# Fitting a minibinder to a hydrophobic patch on a streptococcal SRPBCC protein

Phenylalanine and leucine side chains offer no charges to pair with and no conventional hydrogen bonds, so a surface rich in them poses a problem of shape and burial. The target, an SRPBCC family protein from Streptococcus, presents such a surface on a helical segment and a nearby loop.

Target sequence: MKTYTDKLVVNMKAEVAWEALKMMDKWLPNLSTNQAIHFEGGEDFFYEGRKYDIVTKEGIKMSCEISEVNEEAFWIEIHARHSLLHSILNCQVIPLTSSSCQLVRTQSYPGFVGFLFNLFFKRREAGETSEYLEVWKNYAQNQFQTL

The starting design is a helical minibinder of 86 residues: SIKELIRRLAEKYEEEFPNDGDPEDIRRLLLREAKEYKKEYEEELSEEEKEDIKEMIRKISSYNGKQIKDFAQFLKIIKRKYLKSQ

Backbone model:
């Protein structure tokens, strides 16, 4: 199974990066590949079992679910589906010092259709993985760290 | 290669079903083309490539009508993105 992993060391406490990750509904639309996010309810976005849709710029709707949350490990797993395509996203915050941490994102595409997708779109998916970390970092800095 | 097979399937699909098609007609086309490709290039394909083509044929054979249409559209998207530089 092919995976796309990137890491970014950031100058913030792990808890700050984690809180920003839990607010992903606020910054996921800022990714260059995304057009919109849709979800139901007026309650908090982030919880285990949360379902949401991402509409890509190509108009593809990815049906997403936060399948697992580990608050102690600063770790989540998300499953997204469109037709025969299934993707798995893992994000983790790894503390480094009292004022720094590492953001880790892993994207994978299991199955035969995932294999075909990786065969043609490897460069694009790697670029999206890197952008995800940058947008996540920027949101954390803007919301939780004053100038 | 698998990439060449995918390109060939997408081209044939677009050529024969430009507006849409019956899922069983689409399945028949995809199976015929995949099997012909495997036979034509059997001497040049690696064992891994042969297994990938066998798996594709198995999937195409087992998909329901909706899945066949979804798979054909997926091939079209791959061809468009892969051959966009042309």
């Amino acid at each position: 199974m092919k995976t796309y992993t990137d890491k970014l060391v950031v100058n913030m406490k792990a808890e700050v990066a984690w809180e920003a990750l839990k607010m992903m509904d606020k910054w996921l639309p800022n990714l260059s590949t995304n057009q919109a996010i849709h979800f139901e309810g007026g309650e908090d976005f982030f919880y285990e079992g949360r379902k949401y849709d991402i509409v890509t710029k190509e108009g593809i709707k990815m049906s997403c679910e936060i399948s697992e949350v580990n608050e102690e490990a600063f770790w989540i797993e998300i499953h997204a589906r469109h037709s025969l395509l299934h993707s798995i996203l893992n994000c983790q915050v790894i503390p480094l010092t009292s004022s720094s941490c590492q953001l880790v994102r892993t994207q994978s595409y299991p199955g035969f259709v995932g294999f075909l997708f990786n065969l043609f779109f490897k460069r694009r998916e790697a670029g999206e993985t890197s952008e995800y970390l940058e947008v996540w970092k920027n949101y954390a800095q803007n919301q939780f760290q004053t100038l | 290669s698998i990439k060449e097979l995918i390109r060939r399937l997408a081209e044939k699909y677009e050529e024969e079903f430009p507006n849409d098609g019956d899922p069983e007609d689409i399945r028949r086309l995809l199976l015929r083309e995949a099997k012909e490709y495997k036979k034509e290039y059997e001497e040049e394909l690696s064992e891994e490539e042969k297994e990938d083509i066998k798996e594709m044929i198995r999937k195409i054979s087992s998909y329901n009508g909706k899945q066949i249409k979804d798979f054909a559209q997926f091939l079209k998207i791959i061809k468009r993105k892969y051959l966009k530089s042309q």

All structures and binding effects here are inferred by computation, not observed in experiments. Each candidate is made from, and compared with, the best design so far, called the reference.

## Helix 3 and the following loop

Binder D52, on helix 3, lies against target F115. If the binder carried D to K at position 52, would its predicted binding get stronger?

Yes, much stronger, and this candidate becomes the reference. K52 meets the same ring, which probably prefers a run of methylene groups to a short side chain with a strongly hydrated carboxylate.

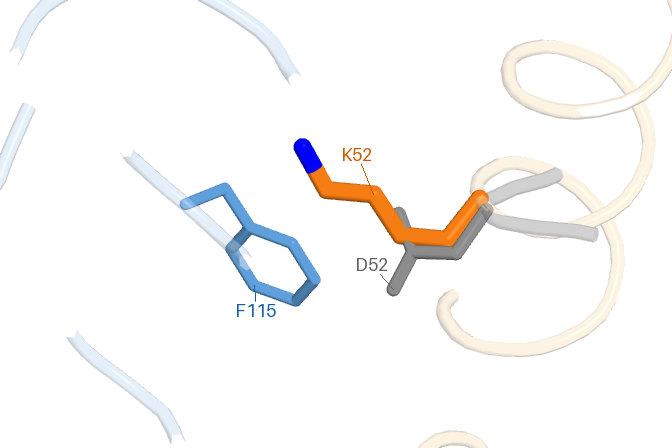
D to K at position 52 beside target F115, with the old side chain gray, the new one orange and target residues blue. In every panel, a dashed line is a polar contact in that particular model; the discussion ignores those that don't recur across predictions.

Binder Y63, in the loop after helix 3, rests on target L84. What is the binding consequence of Y to M at position 63?

Predicted binding is greatly reduced, and the reference stands. The candidate has no reliable placement on the target, suggesting that a flexible chain cannot supply the broad, rigid surface of the ring.

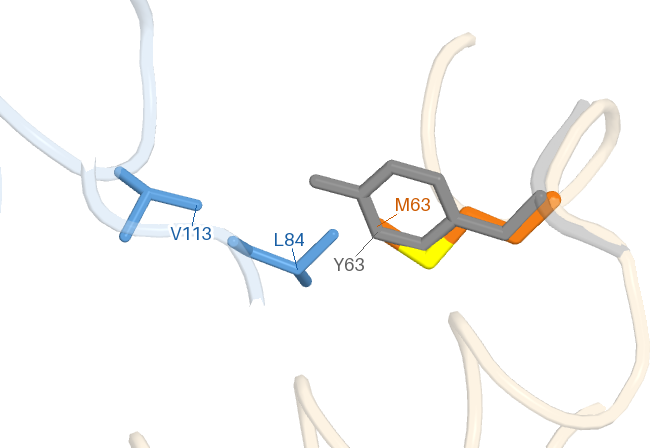
Y to M at position 63, laid onto the reference pose near target L84 and V113.

## Across the helical bundle

Binder I6, on helix 1, touches target L116 and F120, while binder F74, on helix 4, touches target V113, L116 and F117. True or false: with I to V at position 6 and F to L at position 74, the binder no longer binds as well as the reference?

False; it is predicted to bind about as well, and the reference is kept. The pose shifts: V6 retains only target F120, L74 moves to target S83 and L84, and binder M56 picks up target L116. This rearrangement may compensate for the smaller side chains.

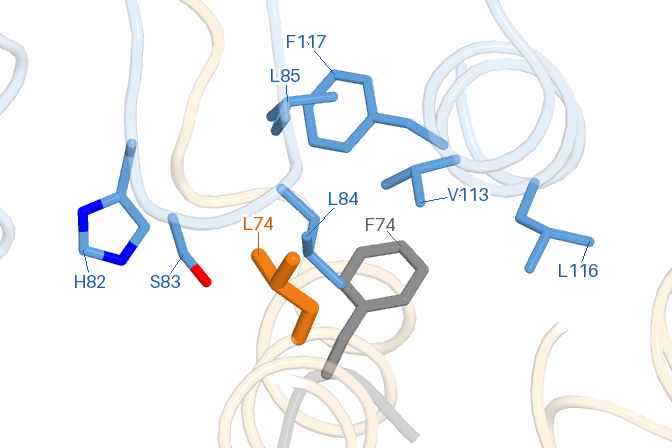
F to L at position 74, with target H82 to L85, V113, L116 and F117.

Binder K52 lies against target F115. Would K to I at position 52 strengthen binding?

No, predicted binding stays about the same, so lysine remains. I52 still meets target F115, and binder M56 gains target L116, while binder K3 loses target L119 and binder I6 loses target L116. Since an uncharged residue serves as well, the earlier gain probably owes more to exchanging aspartate for hydrocarbon than to adding positive charge.

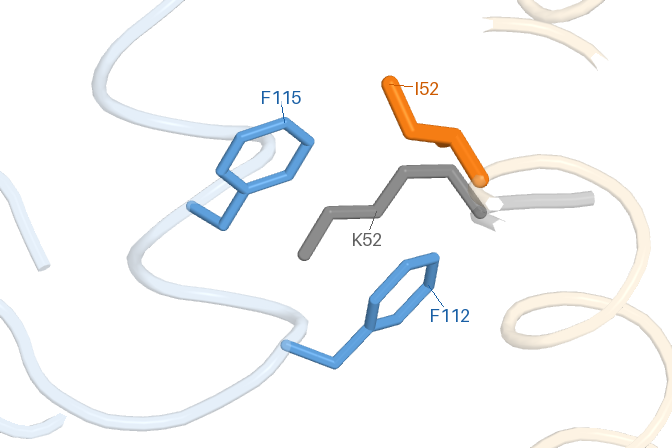
K to I at position 52, with target F112 and F115.

Binder F74 covers target V113, L116 and F117. How does F to N at position 74 affect binding?

Modelled binding falls sharply, and phenylalanine stays. No dependable complex emerges. Leucine was tolerated here alongside another replacement, so the likely trouble is a small polar amide facing nonpolar side chains, more than the missing ring.

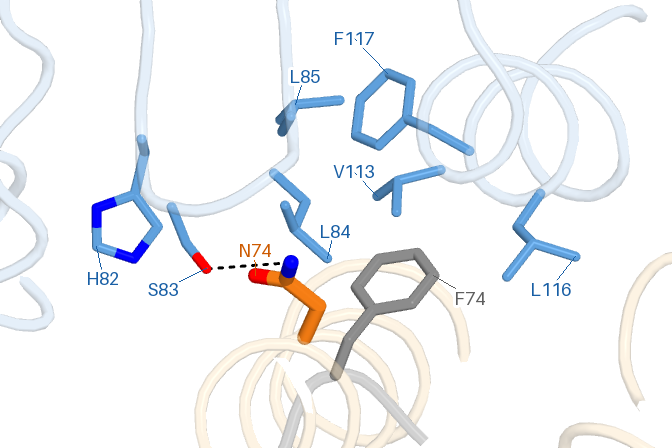
F to N at position 74, with target H82 to L85, V113, L116 and F117.

Neither binder Y41, on helix 2, nor binder K69, on helix 4, touches the target consistently. Is it true that Y to E at position 41 with K to L at position 69 weakens binding?

It is false; computed binding is essentially unchanged, and neither replacement is kept. The new residues also lack steady contact, which probably explains why such large chemical changes matter so little.

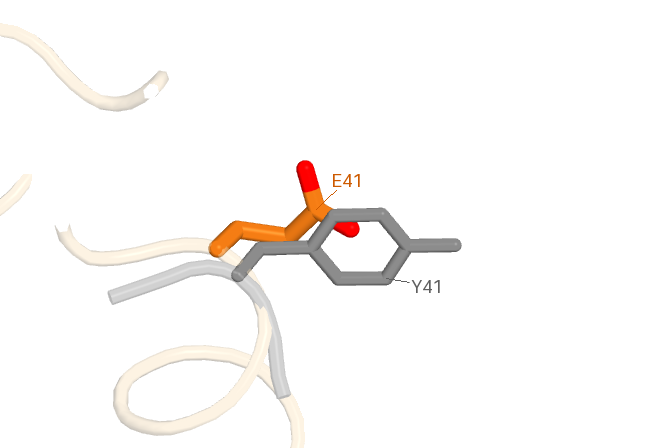
Y to E at position 41, with no target residue close enough to be drawn.

Binder M56, on helix 3, leans on target F112. If the binder carried M to I at position 56, would it bind more strongly?

No, it is predicted to bind far more weakly, so methionine stays. I56 still reaches target F112, but the pose moves and binder F71 loses its contact with that ring. Isoleucine branches close to the backbone and may fit poorly where methionine can bend.

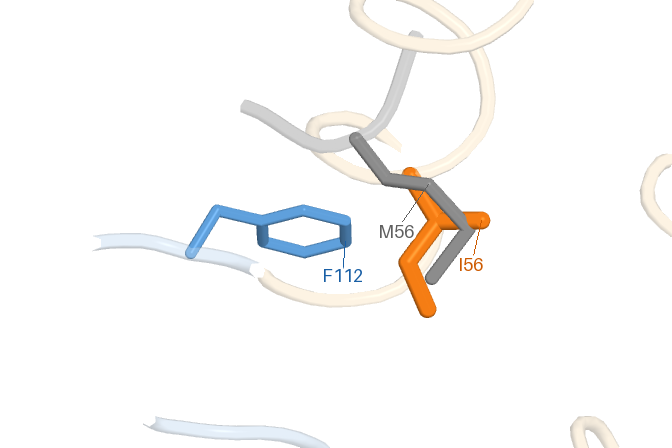
M to I at position 56, beside target F112.

## Helix 4 and its neighbours

Binder R7, on helix 1, has no lasting target contact, while binder I78, on helix 4, touches target F120 and F121. What follows from R to V at position 7 together with I to F at position 78?

Predicted binding is enhanced, and both replacements enter the reference. V7 also lacks steady contact, whereas F78 spans target L116, F117, F120 and F121. Binder F74 trades target L116 and F117 for target H82 and L85, and binder I77 gains target F121. The larger ring plausibly fills this aromatic cluster better, though neither replacement is tested alone.

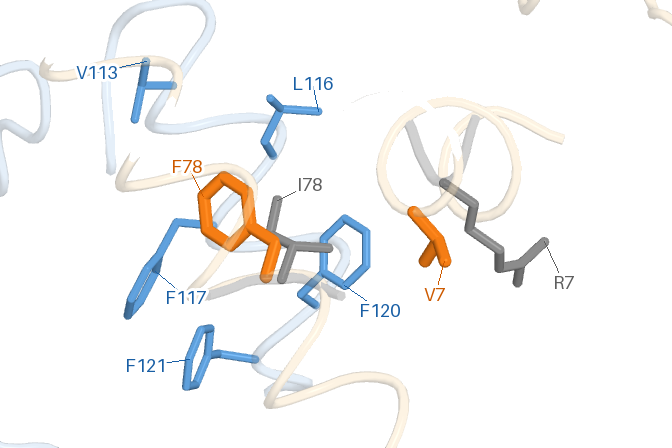
I to F at position 78 and R to V at position 7, with target V113, L116, F117, F120 and F121.

Binder K3, on helix 1, lies along target L119 and F120, and binder F71, on helix 4, touches target L84, F112, V113 and L116. True or false: K to L at position 3 with F to Y at position 71 leaves binding weaker than in the reference?

True, it is predicted to be much weaker, and the pair is dropped. The binder finds no convincing pose. A tyrosine hydroxyl could be costly to bury among these nonpolar residues, but losing the lysine may also matter.

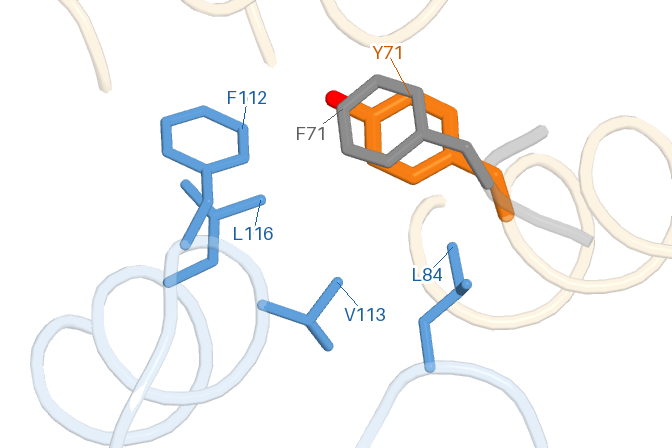
F to Y at position 71, with target L84, F112, V113 and L116.

Binder M56 meets target F112, and binder F78 meets target L116, F117, F120 and F121. Would M to L at position 56 with F to W at position 78 strengthen binding?

No, expected binding stays about level, and the reference holds. L56 keeps target F112 and W78 adds target V113, but binder F71 loses target F112 and V113, and binder F74 loses target H82. The bigger ring may gain surface at its neighbours' expense. Leucine, branching farther out than isoleucine, seems acceptable at position 56.

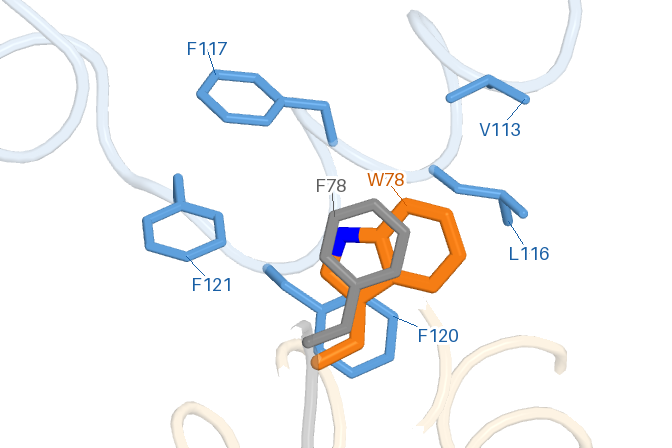
F to W at position 78, with target V113, L116, F117, F120 and F121.

## Helices 1 and 3

Binder K3 touches target L119 and F120, and binder I6 touches target L116 and F120. What do K to V at position 3 and I to Y at position 6 do to binding?

They greatly reduce predicted binding and are not kept. The model yields no trustworthy arrangement. Tyrosine may crowd the interface, or valine may lack lysine's reach; the pair cannot distinguish these explanations.

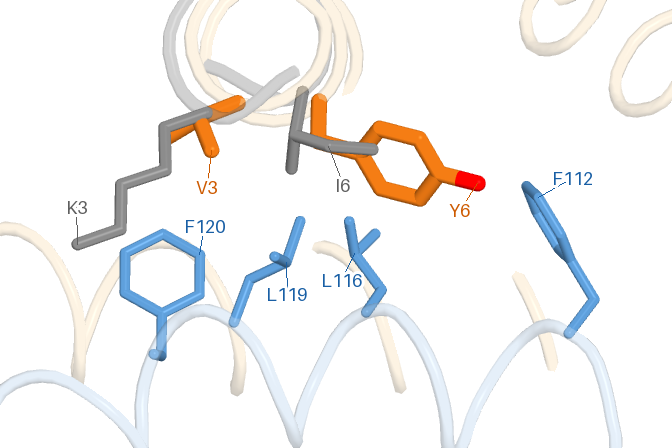
I to Y at position 6 and K to V at position 3, with target F112, L116, L119 and F120.

Binder I6 sits against target L116 and F120, and binder K52 against target F115. True or false: with I to L at position 6 and K to F at position 52, binding falls short of the reference?

True, by a wide predicted margin, so the reference stays. F52 reaches target F112, F115 and L116, but L6 keeps only target F120. Binder I2 and K3 both lose target L119, and binder F74 loses target H82. Helix 1 appears to loosen, and either replacement could be responsible.

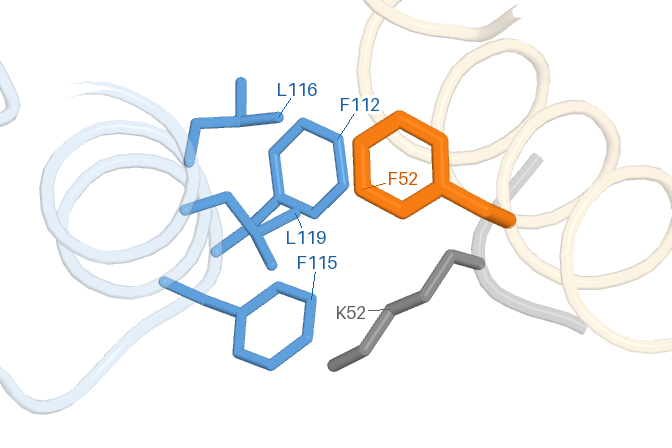
K to F at position 52, with target F112, F115, L116 and L119.

## From helix 3 through the loop to helix 4

Binder F78 sits among target L116, F117, F120 and F121. If the binder carried F to K at position 78, would binding get stronger?

No, it is predicted to weaken severely, and phenylalanine remains. No credible pose is found. Lysine suits position 52, beside a single ring, but here it would probably have to bury its charge.

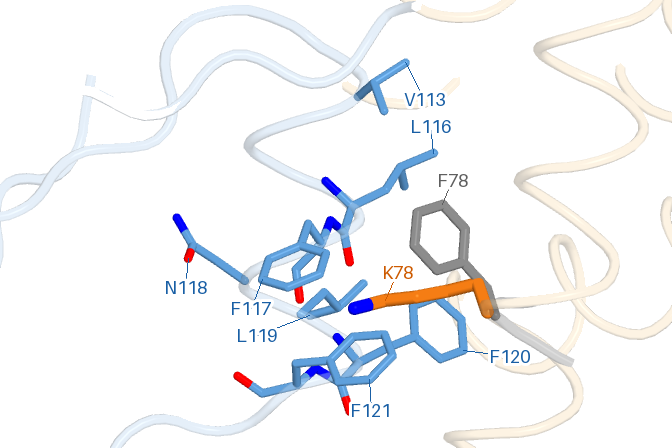
F to K at position 78, laid onto the reference pose with target V113 and L116 to F121.

Binder Y63 rests on target L84, and binder F78 on target L116, F117, F120 and F121. What results from Y to M at position 63 with F to E at position 78?

Computed binding is far lower, and the reference is unchanged. The binder's placement is uncertain. The methionine was already damaging alone, and a carboxylate in the aromatic cluster probably adds a penalty.

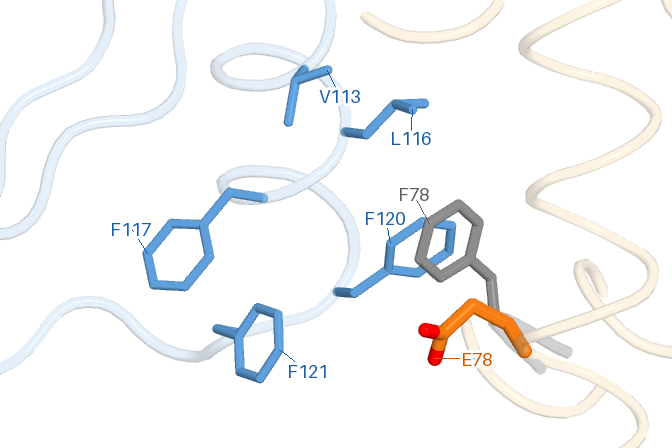
F to E at position 78, with target V113, L116, F117, F120 and F121.

Binder M56 touches target F112, and binder Y63 touches target L84. Is it true that M to F at position 56 with Y to D at position 63 weakens binding?

It is true; modelled binding drops steeply, and both replacements are discarded. With no well-defined complex, contacts cannot settle the cause. Aspartate would suit a leucine partner poorly, and a rigid ring may not fit methionine's space.

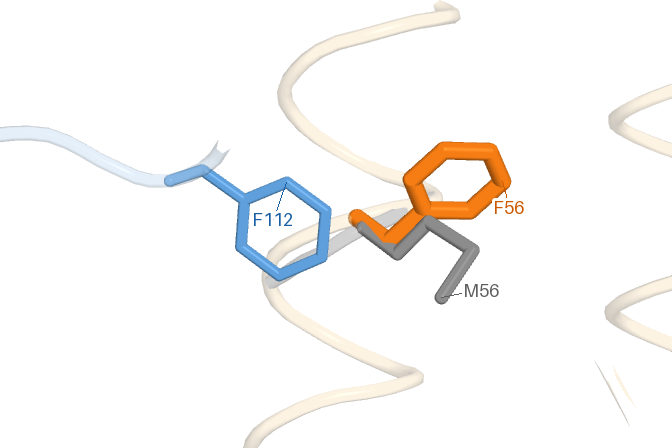
M to F at position 56, laid onto the reference pose beside target F112.

Binder F71 touches target L84, F112, V113 and L116, and binder K81, farther along helix 4, touches target F120 and F121. Would F to L at position 71 with K to A at position 81 strengthen binding?

Yes, predicted binding gets stronger, and this candidate becomes the reference. L71 only grazes target L84, and A81 keeps just target F121, so the contacts do not explain the gain. Alanine's preference for helices or reduced crowding might contribute, but neither replacement is isolated.

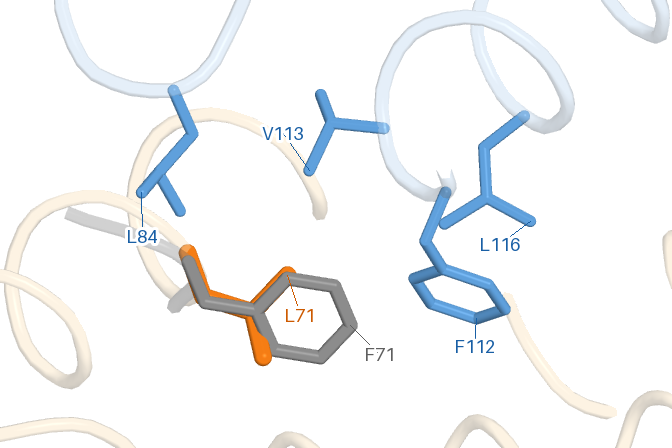
F to L at position 71, with target L84, F112, V113 and L116.

## The whole interface

This last candidate is the best overall, with far stronger predicted binding than the start and a confidently modelled interface. It carries R to V at position 7, D to K at position 52, F to L at position 71, I to F at position 78 and K to A at position 81.

Final sequence: SIKELIVRLAEKYEEEFPNDGDPEDIRRLLLREAKEYKKEYEEELSEEEKEKIKEMIRKISSYNGKQIKDLAQFLKIFKRAYLKSQ

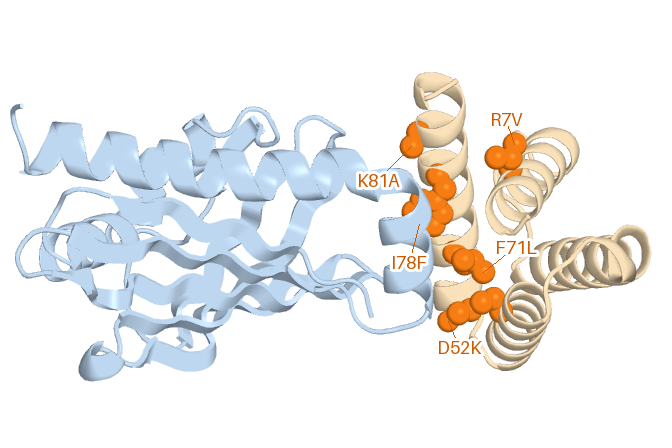
The final complex, with the target pale blue, the binder pale orange and side chains that differ from the start as orange spheres.

The predictions favor a large aromatic residue at binder position 78, facing target L116, F117, F120 and F121, with a hydrophobic residue at binder position 74 and the tyrosine at binder position 63 near target L84. On helix 3, they favor lysine or isoleucine at position 52 against target F115, and methionine, or perhaps leucine, at position 56 against target F112. Binder I2, K3 and I6 together cover target L116, L119 and F120. Hydrogen bonds from binder K3 to the backbone of target L119, and from binder D70 to target S83, supplement the packing.

On the binder, the predictions disfavor charge at position 78, a small polar residue at 74, aspartate at 52, isoleucine at 56 and loss of the ring at 63. New rings at 6, 52 or 56 and tyrosine at 71 are also suspect, though tested only in pairs. Overall, they favor nonpolar side chains that fit together, since extra bulk or extra contacts do not reliably improve computed binding.